# Mutating a minibinder against an AIG2-like protein

A leucine on one of the target's helices lies at the centre of this site, touched by both helices of the starting 66-residue minibinder. The target is a gamma-glutamylcyclotransferase AIG2-like domain-containing protein from Gammaproteobacteria.

Target: MSELLYAAYGSNLHPYRLCARVPTANLIGISHIDGYGLRFNKRGKDGSAKCSIEVAAEKTCVAVYSINTDDTAVLDLIEGLGRGYHRAIVEVSNVGPCWTYIATPEAVDNTLIPFSWYKRLVMLGCEYHDFPVAYVDAIRAIADVNDPVIDRHTVNLELVGRLEQVMHKGDFIDR

Starting binder: MKIKFYNPDDPEERKAYKEIKKKIKKFLKESDDDDDYEKLLKEYYEFVKTFSPELASQLDYLPDDI

Structure prediction before any mutation:
């Protein structure tokens, strides 16, 4: 079976969340992409900003997963391939070429603000992997707003809460 | 709290996963209908919920976040 490497930089950083989305995904390690900066500027269907990366004199921290090529369709579906993201190959330091998703130009909207629950998911992933404090602090400083659709806000805060309970690597997975 | 993940050694789970993946691959090749997309996301959620309600709680019906 052939596999490819997937570099996550947003809400899929935390293996508990990615394994919900692609149950056969296997965490390989963490690294970074030189020459790319993390942005919250991809227009989400819910009217908020989601993550992308853009060429910049920055580094984007990533978690790298192996995914069976037969299973990448599941991630494509969940991420809405062709609905604001395109697949790209990025050079991940010490790992080599990895598959990722980058916002298409027409989906970039720098006026949008992430919902607080989404930004929290990204931050929890960063914290799980022990990404540098300065990197996490920069994300924390980005403005966010509470989701104005109350039921959606509540459901996603429960999602965040469950992810917060799985922050110790020794307690992550009980199979 | 213990979280159950997909077990590829369980024949029932493996069969169900293969079936939903076939639907997903067909949709990605042949459709861009938003109603079909949303139905398929719901079917995927129900597949995960069958073996792990706890893991399914990490999904939503319309994610376009990365």
């Amino acid at each position: 079976m052939s596999e490819l490497l997937y570099a996550a930089y947003g809400s899929n950083l935390h293996p508990y969340r990615l394994c919900a989305r692609v149950p056969t995904a296997n965490l390989i390690g963490i690294s970074h992409i030189d020459g790319y900066g993390l942005r919250f500027n991809k227009r989400g269907k819910d009217g908020s900003a989601k993550c992308s990366i853009e060429v910049a004199a920055e580094k984007t921290c990533v978690a790298v997963y192996s995914i069976n090529t037969d299973d990448t369709a599941v991630l494509d579906l969940i991420e809405g391939l062709g609905r604001g993201y395109h697949r790209a190959i990025v050079e991940v330091s010490n790992v080599g070429p990895c598959w990722t998703y980058i916002a298409t130009p027409e989906a970039v909207d720098n006026t949008l603000i992430p919902f607080s629950w989404y930004k929290r998911l990204v931050m929890l992933g960063c914290e799980y992997h022990d990404f540098p404090v300065a990197y996490v602090d920069a994300i924390r400083a980005i403005a966010d707003v509470n989701d104005p659709v109350i039921d959606r806000h509540t459901v996603n805060l429960e999602l965040v809460g469950r992810l917060e309970q799985v922050m110790h690597k020794g307690d992550f997975i009980d199979r | 709290m213990k979280i159950k993940f997909y077990n590829p050694d369980d024949p029932e789970e493996r069969k169900a996963y293969k079936e939903i993946k076939k639907k997903i691959k067909k949709f990605l090749k042949e459709s861009d209908d938003d109603d079909d997309y949303e139905k398929l996301l719901k079917e995927y959620y129900e597949f995960v919920k069958t073996f792990s309600p706890e893991l399914a709680s990490q999904l939503d019906y319309l994610p376009d976040d990365i």

Every structure here, like every gain, loss or tie, is a computational estimate and not a measurement. Each round mutates the current lead, initially the starting binder.

## Round 1: L40F

Binder Leu40, in helix 2, rests against target Leu77. Following L40F, how does predicted binding compare with the current lead's?

Result: It is predicted to be worse. Phe40 finds no lasting contact, and binder Ile24 loses target Val74. The ring is probably too bulky here.

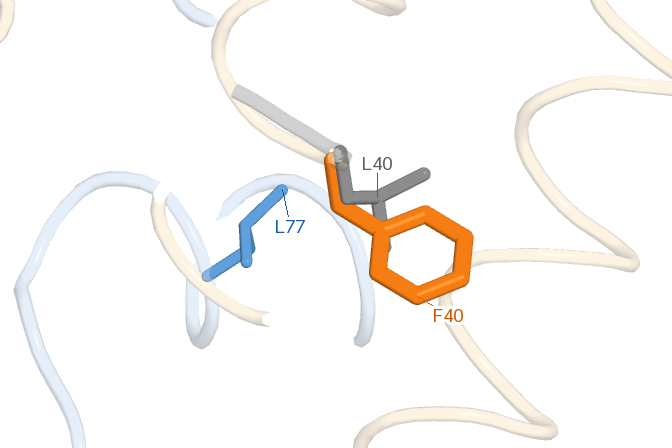
L40F beside target Leu77, with the old side chain gray, the new one orange and the target blue. Each close-up shows one of several predicted models, with close polar atoms joined by dashes; only those that persist from model to model count as bonds in the text.

## Round 2: K2P+L41G

Binder Lys2, in the N-terminal loop, forms a salt bridge with target Asp174, and Leu41 in helix 2 touches target Leu77. Would these mutations strengthen predicted binding?

Result: No, it is expected to weaken. Neither new residue keeps hold of the target. Either loss could matter, and glycine may also loosen the helix.

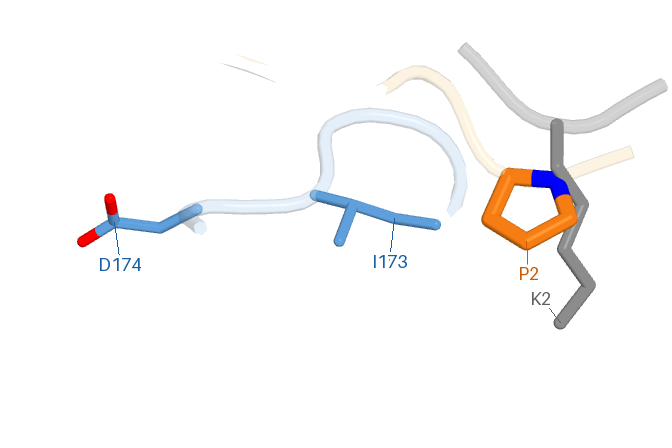
K2P with target Ile173 and Asp174.

## Round 3: I66L

The binder's terminal Ile66 nestles among target Tyr9, Glu79, Tyr85 and Tyr101, its backbone hydrogen-bonded to Ser11. Is the I66L variant predicted to bind more tightly than the lead?

Result: No, modelled binding is essentially unchanged, and Ile66 stays. Leu66 has no settled partner, but binder Gln58 reaches target Leu163 and binder Asp60 pairs with target Arg21, perhaps compensating.

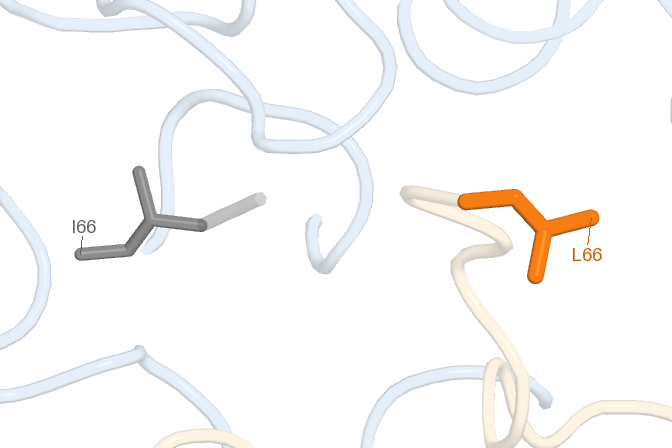
I66L, with the old binder overlaid on the new pose.

## Round 4: L59Y

Binder Leu59, in the C-terminal loop, lies against target Ala20 and Arg21. True or false: L59Y weakens predicted binding.

Result: False, it is predicted to strengthen, and L59Y is carried forward. Tyr59 only grazes those residues, so its own contacts do not explain the gain. The benefit may be indirect, as binder Met1, Ile3 and Phe5 pick up target Arg162, Val166 and Ala20, respectively.

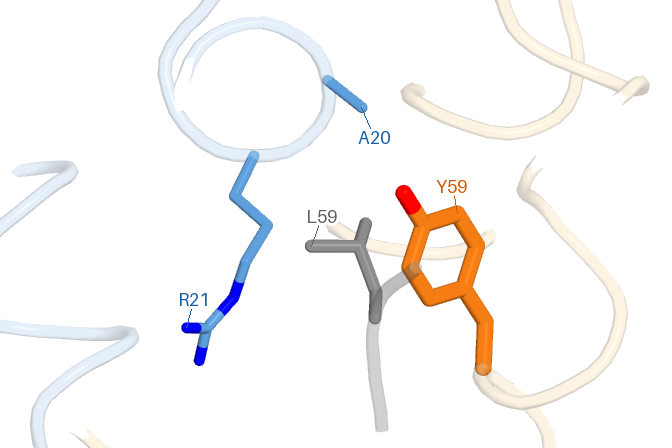
L59Y near target Ala20 and Arg21, with the old binder overlaid on the new pose.

## Round 5: K21Y+D32P+S57Q

Binder Lys21, in helix 1, forms salt bridges with target Asp70 and Asp71. In the binder's loops, Asp32's backbone bonds to target Arg83 and Ser57 touches target Val155. How does this variant compare with the lead?

Result: It is predicted to bind worse. Pro32 and Gln57 preserve their contacts. Tyr21 lies against both aspartates and bonds to Asp70's backbone, but cannot pair with their charges. That is a plausible cost, though not isolated.

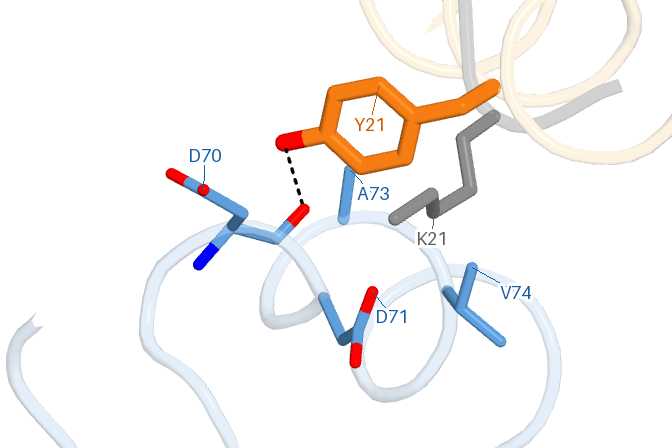
K21Y with target Asp70, Asp71, Ala73 and Val74.

## Round 6: I3S+Y17F

Binder loop residue Ile3 touches target Tyr16 and Val166. Binder Tyr17, in helix 1, meets target Pro23 and Val74 and hydrogen-bonds to Asp71. Would these mutations strengthen predicted binding?

Result: No, it is expected to stay about the same, and neither is kept. Ser3 only brushes Tyr16, while Phe17 still touches Asp71 and Val74. The hydroxyl seems dispensable, although binder Glu54's new contacts with target Tyr16 and Arg162 may mask a cost.

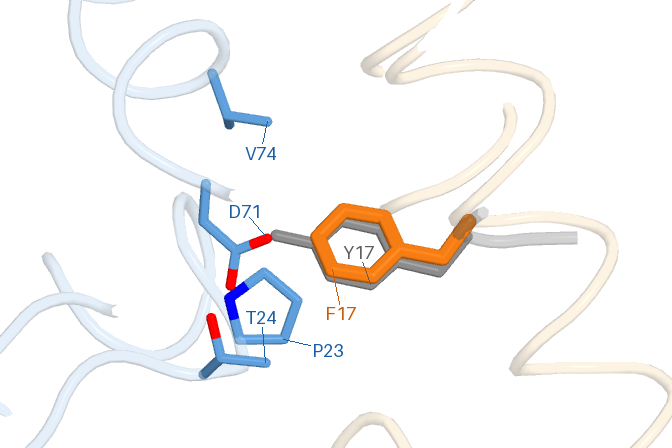
Y17F with target Pro23, Thr24, Asp71 and Val74.

## Round 7: Y37T+Y44M

In binder helix 2, Tyr37 leans on target Leu77 and Arg83, and Tyr44 covers target Val74, Leu77 and Ile78. They hydrogen-bond to the target backbone at Leu77 and Arg21, respectively. Is this variant predicted to bind more tightly?

Result: No, computed binding is far weaker. The pose shifts, leaving Thr37 against Arg83 and Met44 against target Pro23. The tyrosines probably position the helix through ring packing and hydrogen bonds, but their separate shares are unknown.

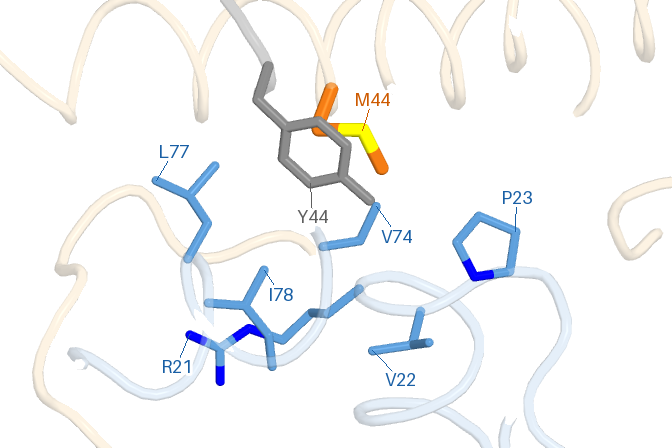
Y44M with target Arg21, Pro23, Val74, Leu77 and Ile78.

## Round 8: Y45K

Binder Tyr45, in helix 2, hydrogen-bonds to target Arg21. True or false: Y45K weakens predicted binding.

Result: True, it is predicted to weaken. Lys45 has no stable contact, and binder Asp65 loses its backbone bond to that arginine. A positive side chain probably suits this positive neighbour poorly.

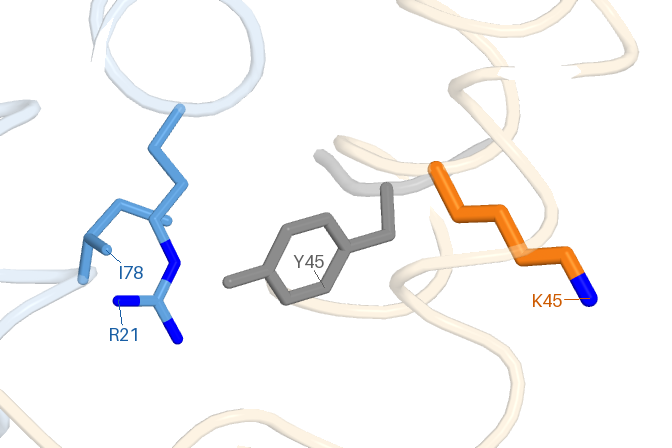
Y45K with target Arg21 and Ile78.

## Round 9: E38Y+Y61R+D64K

Binder Glu38, in helix 2, pairs with target Lys45. In the binder's tail, Tyr61 rests on target Asp151, Arg152 and Val155, while Asp64 skims a target patch including Arg21 and Lys45. How does this variant compare with the lead?

Result: Its modelled binding is worse. Tyr38 touches Lys45 without a salt bridge, Arg61 keeps only Val155, and Lys64 makes no consistent contact. Each mutation makes the binder more positive near basic target residues, a likely penalty.

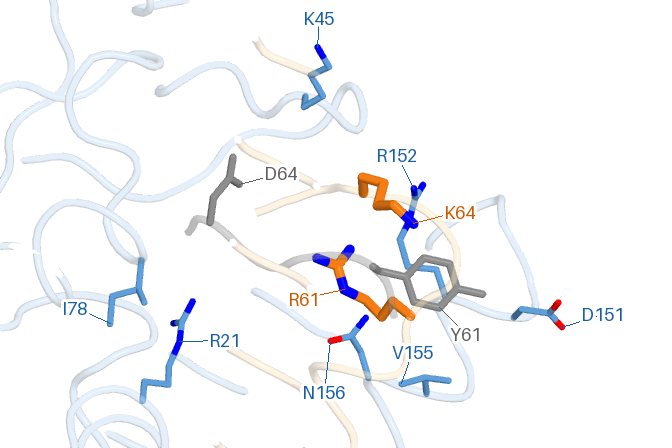
Y61R+D64K with target Arg21, Lys45, Asp151, Arg152 and Val155.

## Round 10: Y17E+Y37I+S57D

On the binder's helices, Tyr17 contacts target Pro23, Asp71 and Val74, and Tyr37 contacts target Leu77 and Arg83. Binder loop residue Ser57 touches target Val155. Would these mutations strengthen predicted binding?

Result: No, it is expected to weaken greatly. No reliable pose emerges, so contacts cannot explain why. Losing both rings and placing glutamate near Asp71 are possible causes.

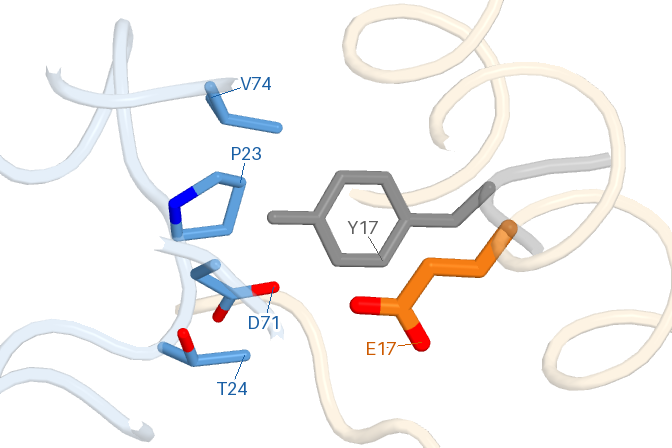
Y17E with target Pro23, Thr24, Asp71 and Val74.

## Round 11: Y61F+D64N+I66V

In the binder's tail, Tyr61 meets target Asp151, Arg152 and Val155, Asp64 makes only glancing contacts, and Ile66 sits among target Tyr9, Glu79, Tyr85 and Tyr101. Is this variant predicted to bind more tightly?

Result: Yes, computed binding is tighter, and all three mutations join the lead. Phe61 keeps the same partners, and Asn64 bonds backbone to backbone with target Gly80. Val66 adds target Cys51, and its backbone gains bonds to Glu79 and Tyr85. The tail may seat better, though no single mutation can be credited.

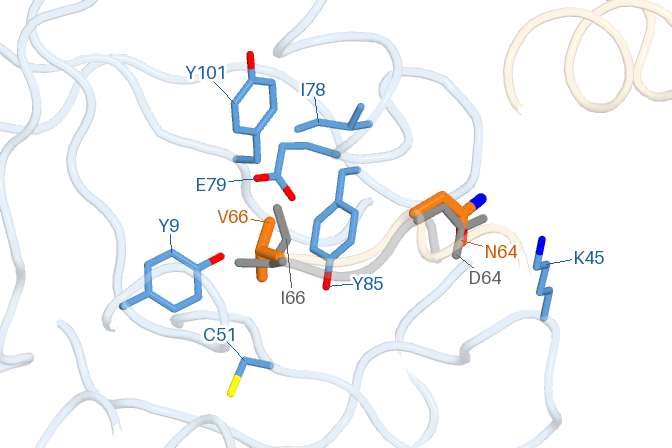
D64N+I66V with target Tyr9, Cys51, Glu79, Tyr85 and Tyr101.

## Round 12: Q58P+P63G

In the same binder loop, Gln58 touches target Leu159, and Pro63 brushes target Arg17, Arg21 and Ile78. True or false: these mutations weaken predicted binding.

Result: False, it is predicted to strengthen, and both are kept. Pro58 rests on target Val155, Gly63 grazes target Lys50 and Ile78, and binder Leu55 gains a backbone bond to target Arg17. Stiffening one point while freeing another may help the loop follow the surface.

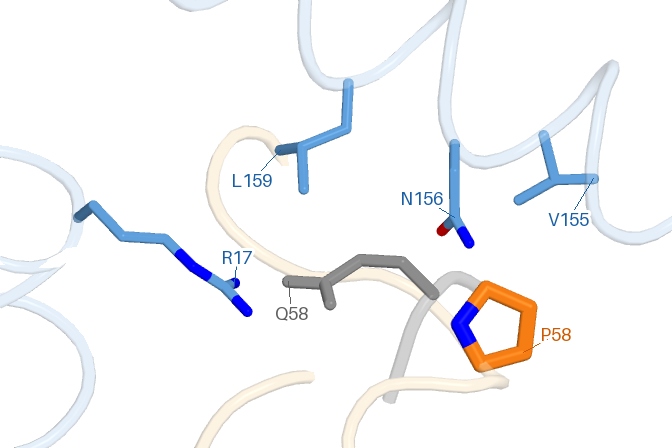
Q58P with target Arg17, Val155, Asn156 and Leu159.

## Round 13: L55Y+Y59F+D65T

Along the binder's tail, Leu55 touches target Tyr16 and Ala20, and Tyr59 now lies on target Arg152 and Val155. Binder Asp65 bonds to target Ser11 and forms salt bridges with target Arg17 and Arg21. How does this variant compare with the lead?

Result: It is predicted to bind worse. Tyr55 trades Ala20 for target Arg162 and Leu163, and Phe59 adds target Asp151. Thr65 hydrogen-bonds to Arg17 and Arg21 but lacks a charge, which may account for part of the decline.

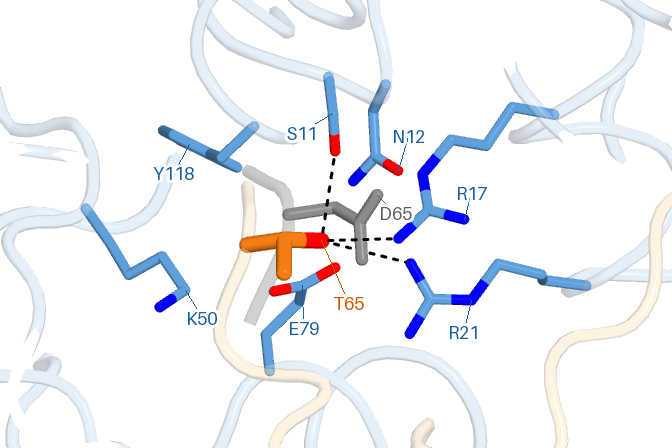
D65T with target Ser11, Arg17, Arg21, Lys50, Glu79 and Tyr118.

## Round 14: F27R

Binder Phe27, in helix 1, lightly brushes target Leu77 and Arg83. Would F27R strengthen predicted binding?

Result: No, it is expected to weaken. Arg27 lands near the similarly charged Arg83, and binder Leu41 and Tyr45 lose target Ile78. Repulsion probably unsettles this edge.

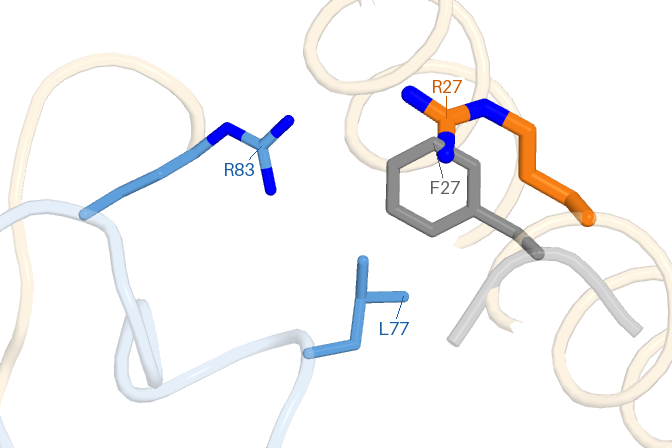
F27R with target Leu77 and Arg83.

## Round 15: Y59A+N64F

In the binder's tail, Tyr59 covers target Arg152 and Val155, while Asn64 hydrogen-bonds to target Lys42 and the Ile78 backbone. Is this variant predicted to bind more tightly?

Result: No, modelled binding is weaker. Ala59 scarcely reaches target Asn156, and Phe64 finds no firm partner. Lost ring packing, lost hydrogen bonds or both may be responsible.

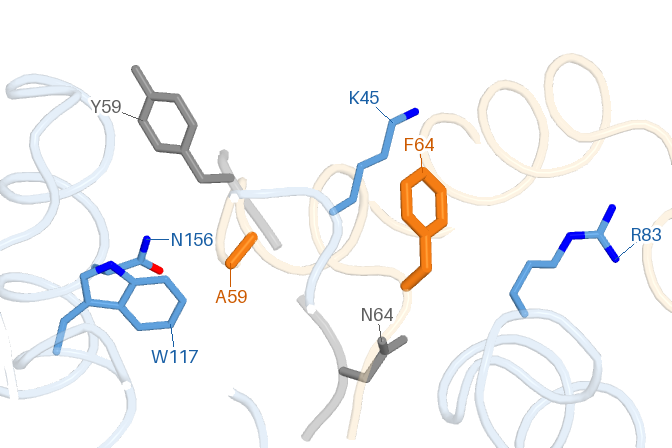
Y59A+N64F with target Lys45, Arg83, Trp117 and Asn156, the old binder overlaid on the new pose.

## What this target wants

The best design comes from round 12. It carries Q58P+L59Y+Y61F+P63G+D64N+I66V, has a confidently modelled interface and is predicted to bind far better than the start.

Final binder: MKIKFYNPDDPEERKAYKEIKKKIKKFLKESDDDDDYEKLLKEYYEFVKTFSPELASPYDFLGNDV

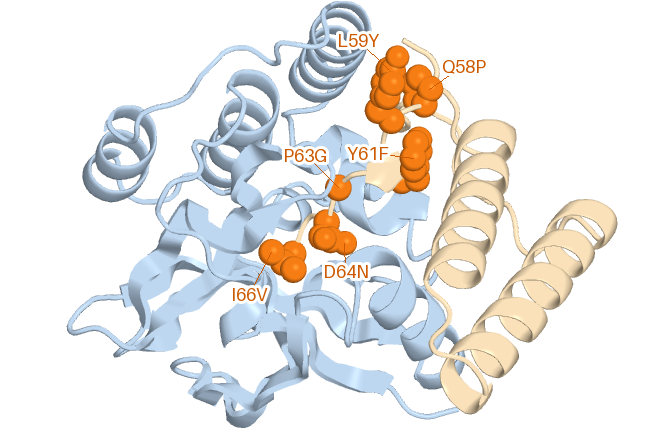
The final complex, with the target pale blue, the binder pale orange and side chains changed from the start as orange spheres.

The predictions favor a hydrophobic binder face around target Val74, Leu77 and Ile78: aliphatic Ile24, Leu40 and Leu41, together with Tyr37, Tyr44 and Tyr45. Both large declines involve replacing binder Tyr37, though never alone. At the rim, they favor opposite charges, with binder Lys21 facing target Asp70 and Asp71, and binder Asp65 facing target Arg17 and Arg21.

In the binder's tail, they favor tyrosine at 59, the only gain isolated to one mutation. Proline at 58, phenylalanine at 61, flexible glycine at 63, polar asparagine at 64 and compact valine at 66 are supported only in combinations. The predictions argue against a bulky ring at binder position 40, stripping helix 2 of its tyrosines, and placing positive charge beside target Arg21 or Arg83.